The target was a barstar (barnase inhibitor) domain-containing protein from Ancylobacter, possibly just one domain of it. Its site was a largely helical surface bordered by loops, mixing hydrophobic and charged side chains.

Target sequence: MGAVCGIEKQRTASMTALIPDWTEVAAFFEPDGRLRDLYVLDAGPDGWQAVIDGLRALDPPAVFEIDGEPGLMPDRIEDVFAVWKRASPSLRWHAGNVVINLHFFRSDDIEFDIDPSDVCEPEDWQALGRFMLWLAGRAQRPVILTPENKPDDILLFCRGAGAAIEVNLTTED

The starting binder was a 114-residue nanobody: QVQLVETGGGLVQPGGSLRLSCTASGFTSSNGLYTWYRQAPGKQRELVAVIEGPEGITNYTDSVRGRFTISRDNTKNMVYLQMNSLKPEDTAVYYCNVLTATSWGQGTQVTVSS

This is the structural model for those sequences.
């Protein structure tokens, strides 16, 4: 049973919400000195391209950086990855108060991180949840939230485009 | 800055219909996510419908599925909620939101009462 600072076990109702209520997820965002990761697993080149096209088209747009300085993101994902030959590419966006950092680490998976201290009240979670739904729709792939660098330790997941966000309640896995 | 204006609420009898509209200004269409939330007295605001992606993929909370239909017009930055077979439980202030919004509109009151 998960708990927030000694809070007694909650009772799970039949939950059909598109984004789970803050009380169901707050424990996942308690600051512990570590980040939280969002993964789009097995996105491949097409999923990557769809996501960066979507992020480029936002208003305000996500900020592309080269060695931490603002720069112009290439149109094609292949050319974005090629930046690694000379510099470190990254991209930053804000879902409300939540800073979301995109890293170009792998061509198969898409990895973002967030600081759990940015998610401290219900509206912060709703903003992040909307981003998770948007991301699943853009990539047409599952989106998961995990502890830092632990893609097998799924806390929250969205199975794909049009799916709700689900809390992983299994303690045996 | 995104500004959201909801309209179309009103008083209806159970079984009736209403169509809500939302104008979102201060951004261009980005194939983004559009949502409708509602907040009943004494309750937290809840997401009831979403439309997302270039193809307009939709989902709904179970309490409204089959009765409510979300749609959008990206060229006008408008989103709509067609509400049919309304029930007293649907009484709430309805709010729209979009992926990039940082604040809520004033909402539009829907009251379902005989």
């Amino acid at each position: 049973m998960g708990a927030v600072c000694g809070i007694e076990k909650q009772r799970t109702a039949s939950m059909t919400a598109l984004i789970p209520d803050w009380t169901e997820v707050a424990a996942f965002f308690e600051p512990d000195g570590r980040l939280r990761d969002l993964y789009v697993l097995d996105a491949g080149p097409d999923g990557w391209q769809a996501v960066i096209d979507g992020l480029r088209a936002l208003d305000p747009p996500a900020v592309f950086e080269i060695d931490g300085e603002p720069g112009l993101m290439p149109d094609r994902i292949e050319d974005v990855f090629a930046v690694w030959k000379r510099a470190s590419p990254s991209l930053r966006w804000h879902a409300g108060n939540v800073v979301i950092n995109l890293h170009f680490f792998r061509s198969d998976d898409i990895e973002f991180d967030i600081d759990p201290s940015d998610v401290c009240e219900p509206e912060d979670w709703q903003a992040l949840g909307r981003f998770m739904l948007w991301l699943a729709g853009r990539a047409q792939r599952p989106v998961i939230l995990t502890p830092e660098n632990k893609p097998d330790d799924i806390l929250l997941f969205c199975r794909g485009a049009g799916a709700a966000i689900e809390v992983n309640l299994t303690t045996e896995d | 800055q995104v500004q959201l204006v909801e309209t179309g609420g009103g008083l209806v009898q159970p079984g009736g219909s209403l169509r809500l509209s939302c104008t979102a200004s201060g951004f261009t269409s980005s194939n983004g996510l559009y949502t409708w939330y509602r907040q009943a007295p004494g309750k937290q605001r809840e997401l009831v419908a979403v439309i997302e992606g270039p193809e307009g993929i939709t989902n709904y909370t179970d309490s409204v599925r089959g009765r409510f239909t979300i749609s959008r017009d990206n060229t006008k930055n408008m989103v709509y909620l067609q509400m049919n077979s309304l029930k007293p439980e649907d009484t709430a202030v309805y709010y729209c939101n979009v992926l990039t919004a940082t604040s809520w509109g004033q909402g539009t009151q829907v009251t379902v009462s005989s």

All structures and binding outcomes here came from computation rather than experiment. Numbering runs sequentially along each chain, not by an antibody scheme, and edits always refer to the binder. Each candidate was made from, and compared with, the best design so far, called the reference.

The Leu33Phe candidate was predicted to bind more tightly than the starting design and became the reference. In CDR1, the phenylalanine lay against target Arg130, Leu133 and Trp134, just as the leucine had. The ring may have covered that patch more fully, and binder Asn31 also gained a hydrogen bond to target Arg138.

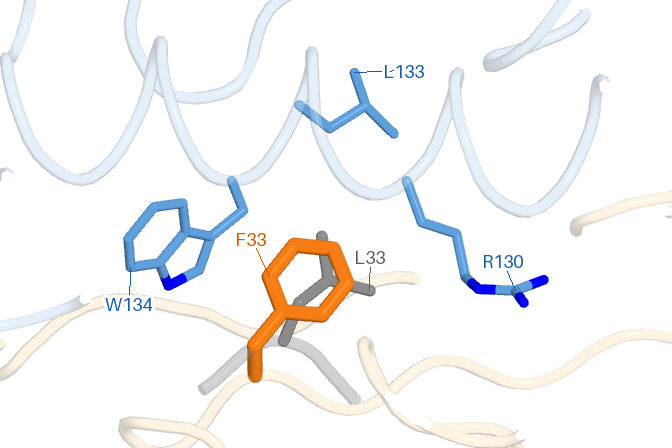
Leu33Phe beside target Arg130, Leu133 and Trp134, with the old side chain gray, the new one orange and target residues blue. Throughout, dashed lines are the polar contacts of just the one model drawn; a bond that most other predictions lack is treated as absent in the text.

Incorporating Glu52Tyr, Val98Asp and Leu99Ser sharply reduced predicted affinity and left no reliable pose. Binder Glu52 in CDR2 and Val98 in CDR3 had only grazed the target, but Leu99 had nestled against target Trp93, Arg130 and Trp134. Putting serine there, next to a new charge, plausibly cost hydrophobic packing, although the edits were not separated.

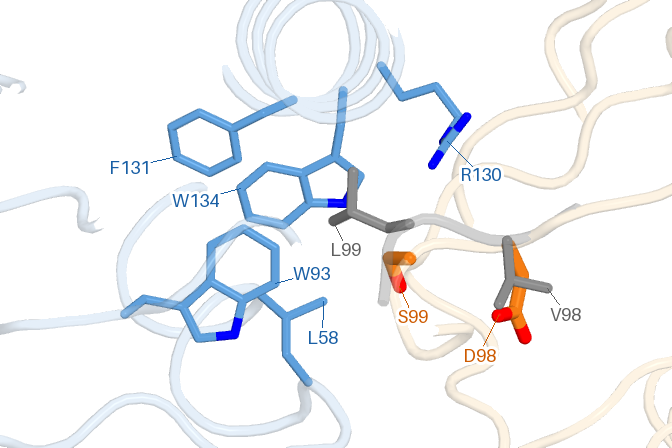
Leu99Ser and Val98Asp laid onto the reference pose, near target Trp93, Arg130 and Trp134.

Under Asn59Leu and Val98Asp, the modelled interface became far weaker, and the binder could not be placed confidently. Asn59 in CDR2 had touched target Leu18 and hydrogen-bonded to the backbone of target Gly162. A leucine side chain cannot make that bond, but Val98Asp, shared with the previous candidate, was also a suspect.

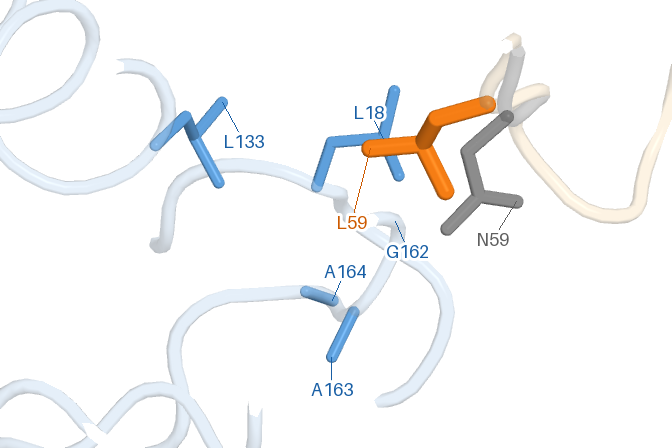
Asn59Leu laid onto the reference pose, near target Leu18 and Gly162.

The computed verdict on Glu52Pro was greatly reduced binding, with no dependable pose. The glutamate had merely brushed target Leu133, Trp134, Gly137 and Gly162, so lost contacts explained little. Proline restricts the backbone and may have distorted CDR2.

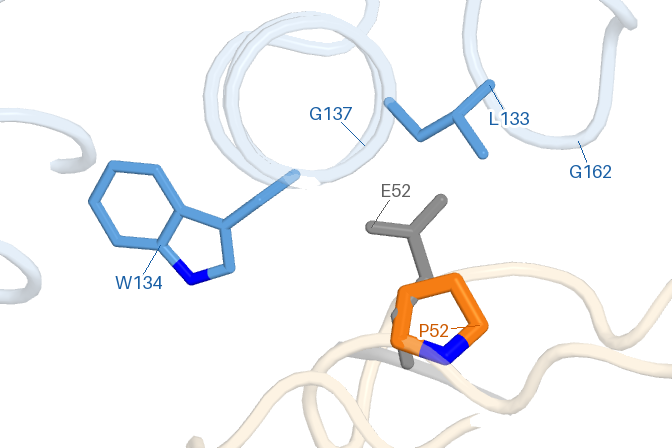
Glu52Pro laid onto the reference pose, near target Leu133, Trp134, Gly137 and Gly162.

Thr35Asp made predicted binding much weaker and the pose uncertain. This CDR1 threonine had only just reached target Arg130. An acid near an arginine looks attractive, but the cost of stripping water from the carboxylate may have outweighed any pairing.

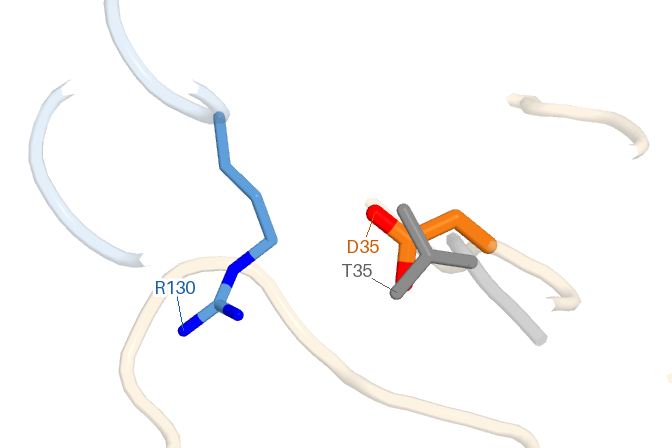
Thr35Asp beside target Arg130.

The predicted consequence of Thr35Lys and Asn97Gln was severely weakened binding, again without a trustworthy pose. Both original residues, in CDR1 and CDR3 respectively, had lightly touched target Arg130. Longer side chains may have crowded it, with lysine adding charge repulsion.

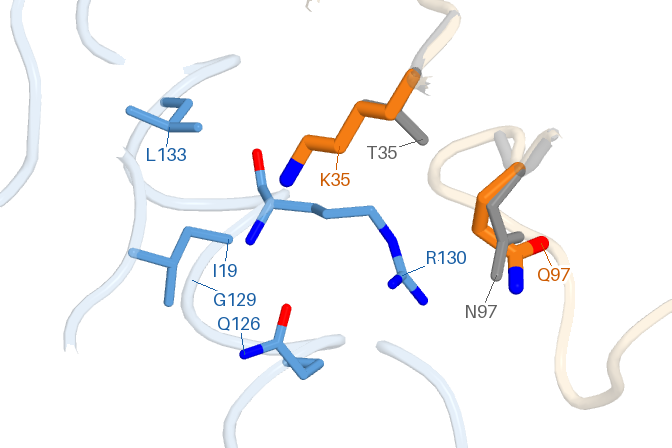
Thr35Lys and Asn97Gln laid onto the reference pose, near target Gln126, Arg130 and Leu133.

The candidate carrying Phe27Leu and Leu99Phe was predicted to bind far less tightly than the reference. Phe27 in CDR1 had rested on target Asp59, and binder Leu99 on target Trp93, Arg130 and Trp134. A ring may have fitted poorly in the leucine's place, but no convincing complex emerged to show this, and either edit could have been responsible.

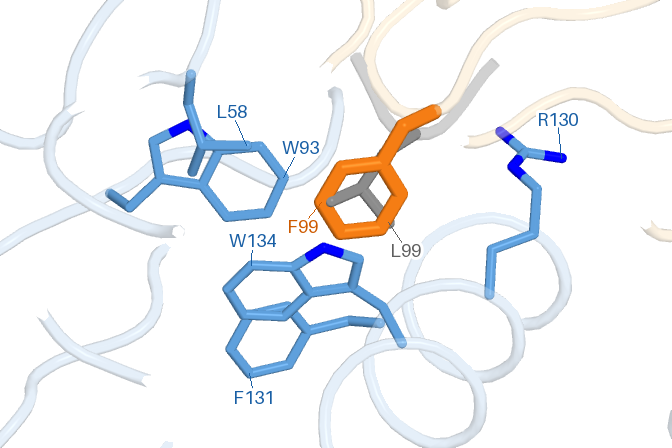
Leu99Phe among target Trp93, Arg130, Phe131 and Trp134.

Incorporating Thr28Ile and Asn31Tyr in CDR1 cut predicted affinity steeply. Binder position 28 lost its backbone hydrogen bond to target Asp59. The tyrosine spread over target Asp53, Gly54, Ala57 and Arg138, and its backbone bonded to Trp134, but the asparagine's hydrogen bonds to Gly54 and Arg138 were gone. The added packing apparently did not repay these polar losses.

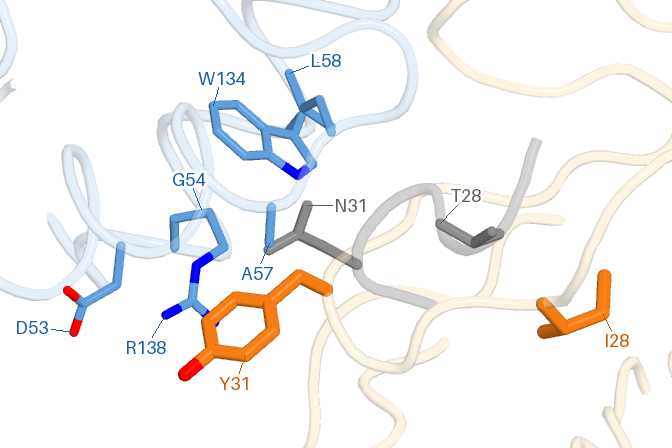
Asn31Tyr and Thr28Ile near target Gly54, Ala57, Trp134 and Arg138.

Under Phe33Leu, Tyr34Gln and Asn97Leu, the modelled interface became stronger, and all three edits entered the reference. Binder Leu97 packed against target Arg130, which the asparagine had scarcely reached, perhaps exploiting the arginine's aliphatic stem. The restored Leu33 still met target Leu133 and Trp134, while neither residue at binder position 34 made a lasting contact. The gain belonged to the combination and did not show that reverting position 33 helped.

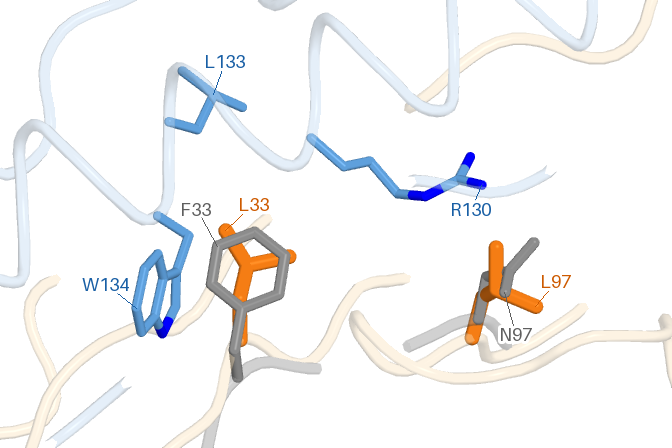
Phe33Leu and Asn97Leu beside target Arg130, Leu133 and Trp134.

The computed verdict on Ile57Phe, Asn59Tyr and Leu99Ile was much poorer binding, with no secure placement. In CDR2, Ile57 had leaned on target Ala161 and Asn59 had bonded to the backbone of target Gly162. Two aromatic rings may have crowded that target loop, though the CDR3 leucine changed too.

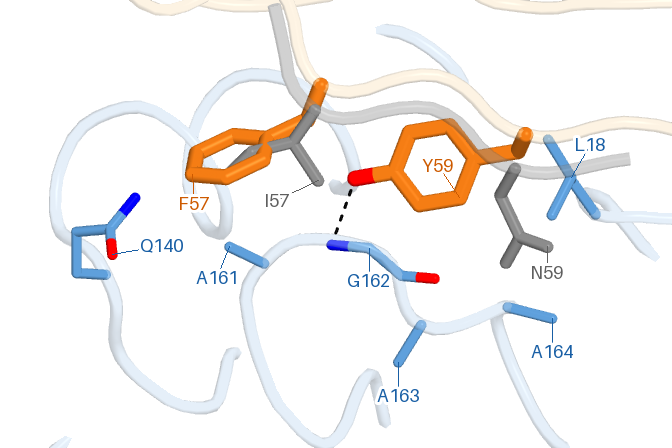
Asn59Tyr and Ile57Phe near target Leu18, Ala161 and Gly162.

Gly32Gln, Leu97Ile and Leu99Ile made predicted binding far weaker. Position 32 in CDR1 still skimmed target Trp134, and binder Ile97 still met target Arg130. Binder Ile99 kept both target tryptophans but traded Arg130 for Phe131. Such modest shifts did not explain so large a loss, although branching close to the backbone may have suited CDR3 poorly.

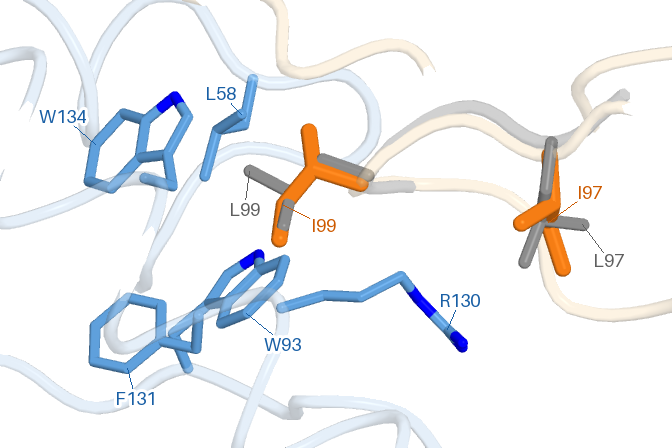
Leu99Ile and Leu97Ile among target Trp93, Arg130, Phe131 and Trp134.

The predicted consequence of Glu52Gln and Glu55Asp was strengthened binding, and both CDR2 edits were carried forward. Glu52, by then hydrogen-bonded to the backbone of target Gly162, gave way to a glutamine bonded to that of target Leu133. Binder position 55 lost its faint contact with target Gln140. A neutral amide, able to donate a hydrogen bond, may have suited this spot better than a carboxylate, but neither edit was tested alone.

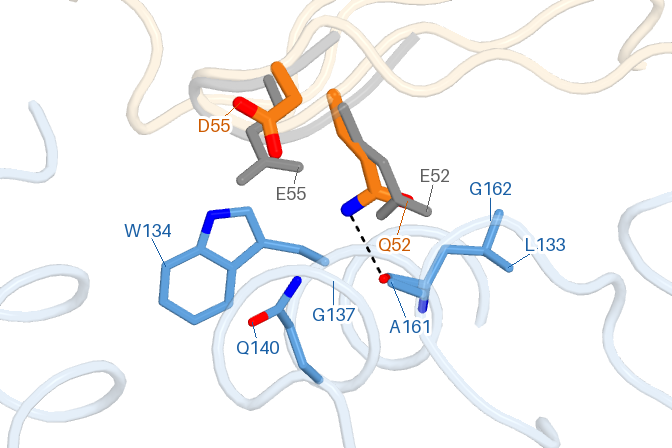
Glu52Gln and Glu55Asp near target Leu133, Gln140 and Gly162.

The candidate with Gly26Leu and Asn31Phe was expected to bind much less tightly than the reference, and it adopted a different pose. Binder Asn31 had hydrogen-bonded to target Arg138 and, through its own backbone, to Trp134. The phenylalanine instead lay against target Leu41, Asp109, Ile144 and Pro151, while binder Leu26 found no steady partner. Losing a polar anchor may have let the binder shift.

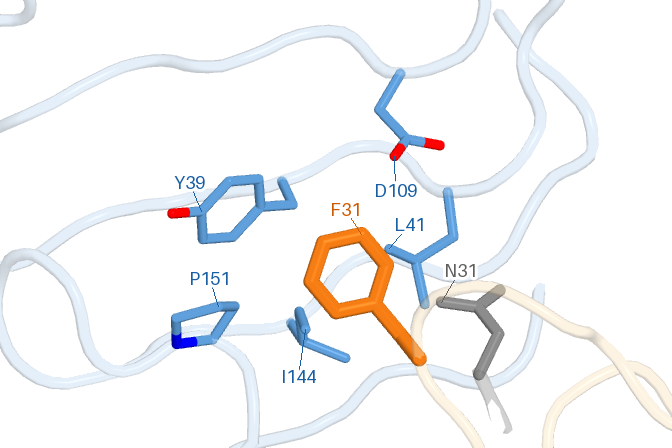
Asn31Phe near target Leu41, Asp109, Ile144 and Pro151, with the old binder laid onto the new pose.

Incorporating Gly26Lys, Asn31Asp and Gln52Thr boosted predicted affinity, and this candidate became the reference. In CDR1, Lys26 formed a salt bridge with target Asp59, which the glycine had hardly reached, and Asp31 turned the hydrogen bond with target Arg138 into another salt bridge. Binder Thr52 gave up the bond to target Leu133, and binder Thr100 lost one to the backbone of target Asp59, while binder Val50 gained packing against target Leu18. The matched charges probably outweighed the lost bonds.

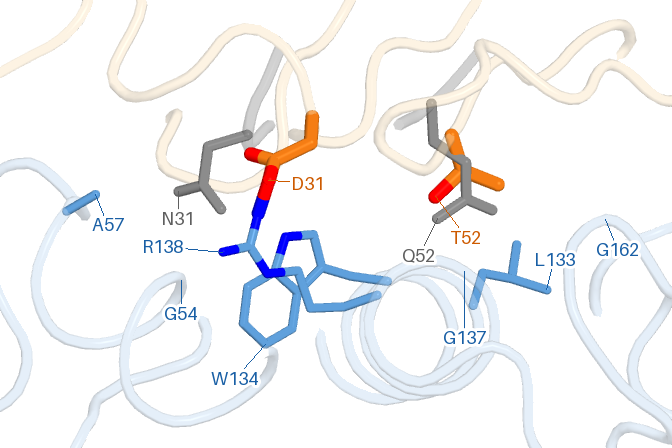
Gln52Thr and Asn31Asp near target Leu133, Trp134 and Arg138.

Under Ser29Arg, Leu33Ile and Leu97Phe, the modelled interface became much weaker, with no credible pose. Binder Ser29 had only grazed target Ala57, whereas both leucines had pressed against target Arg130, with Leu33 also covering target Leu133 and Trp134. Reshaping both at once may have spoiled that central packing.

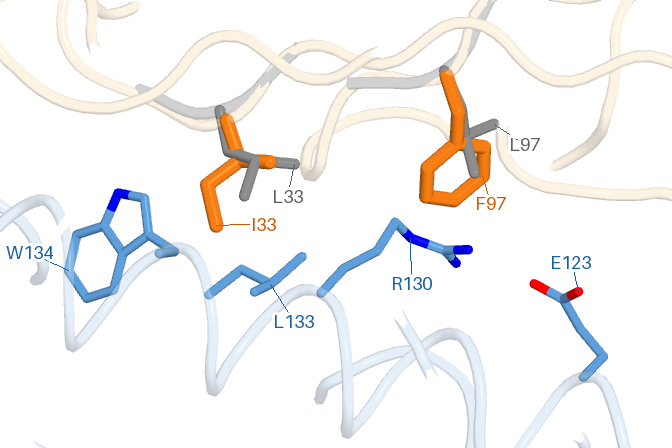
Leu33Ile and Leu97Phe laid onto the reference pose, near target Arg130, Leu133 and Trp134.

The computed verdict on Lys26Arg, Asp31Gly and Thr52Val was reduced binding, though less drastically than in the other losses. Binder Arg26 kept the positive charge yet scarcely reached target Asp59, and Gly31 offered a backbone hydrogen bond to target Trp134 in place of the bridge to Arg138. New packing of binder Val52 against target Gly137 apparently could not offset the loss of both salt bridges.

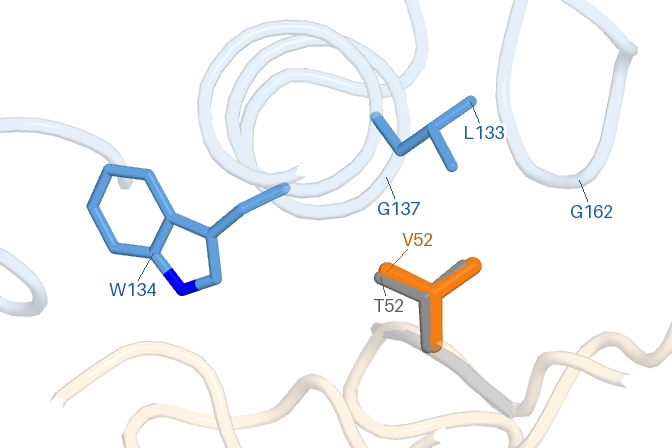
Thr52Val near target Leu133, Trp134, Gly137 and Gly162.

Asp31Ser, Gly53Asn and Leu99Tyr made predicted binding far weaker and left the pose unresolved. Serine removed the charge facing target Arg138, asparagine added bulk where CDR2 had skimmed target Gly137, and tyrosine replaced the leucine against target Trp93 and Trp134 with a larger, more polar group. Any of these could have contributed.

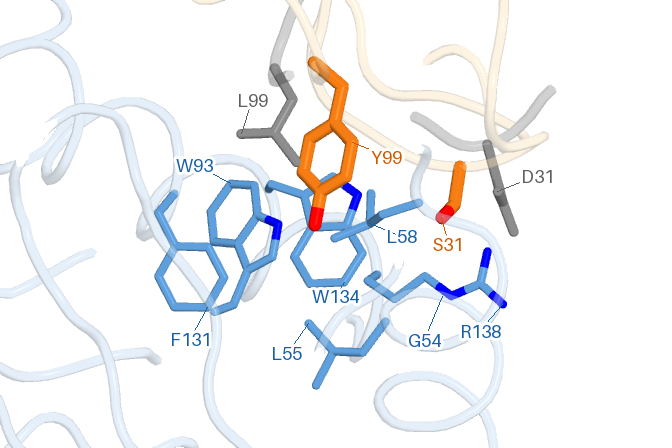
Leu99Tyr and Asp31Ser laid onto the reference pose, near target Trp93, Trp134 and Arg138.

The best design overall was the candidate that introduced Gly26Lys, Asn31Asp and Gln52Thr. It had a confidently modelled interface and was predicted to bind far better than the start, from which it differed by Gly26Lys, Asn31Asp, Tyr34Gln, Glu52Thr, Glu55Asp and Asn97Leu.

Final sequence: QVQLVETGGGLVQPGGSLRLSCTASKFTSSDGLQTWYRQAPGKQRELVAVITGPDGITNYTDSVRGRFTISRDNTKNMVYLQMNSLKPEDTAVYYCLVLTATSWGQGTQVTVSS

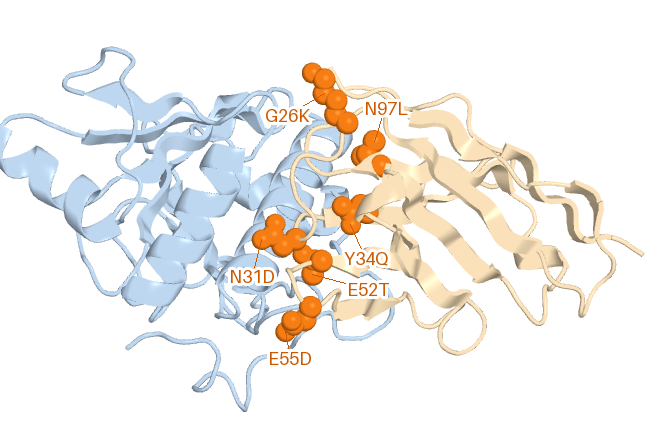
The final complex, with the target pale blue, the binder pale orange and side chains that differ from the start as orange spheres.

The predictions favored a hydrophobic centre on target Trp93, Arg130, Leu133 and Trp134, supplied by leucines at binder positions 33, 97 and 99, with phenylalanine also accepted at 33. Beside it they favored complementary charges, binder Lys26 for target Asp59 and binder Asp31 for target Arg138, and a neutral polar residue at binder position 52. In CDR2, Ile57 and Asn59 held the target loop at Ala161 and Gly162. The unedited framework took part too, with Tyr37 hydrogen-bonding to target Gln126 and Arg130, Leu47 covering target Leu18 and Ile19, and Trp104 resting on target Glu123.

The clearest things to avoid in the binder, each tested alone, were proline at 52 and aspartate at 35. Less certainly, because they came with other edits, the predictions disfavored lysine at 35, aspartate at 98, aromatic rings at 31, loss of Asn59 and every replacement tried for Leu99, even isoleucine.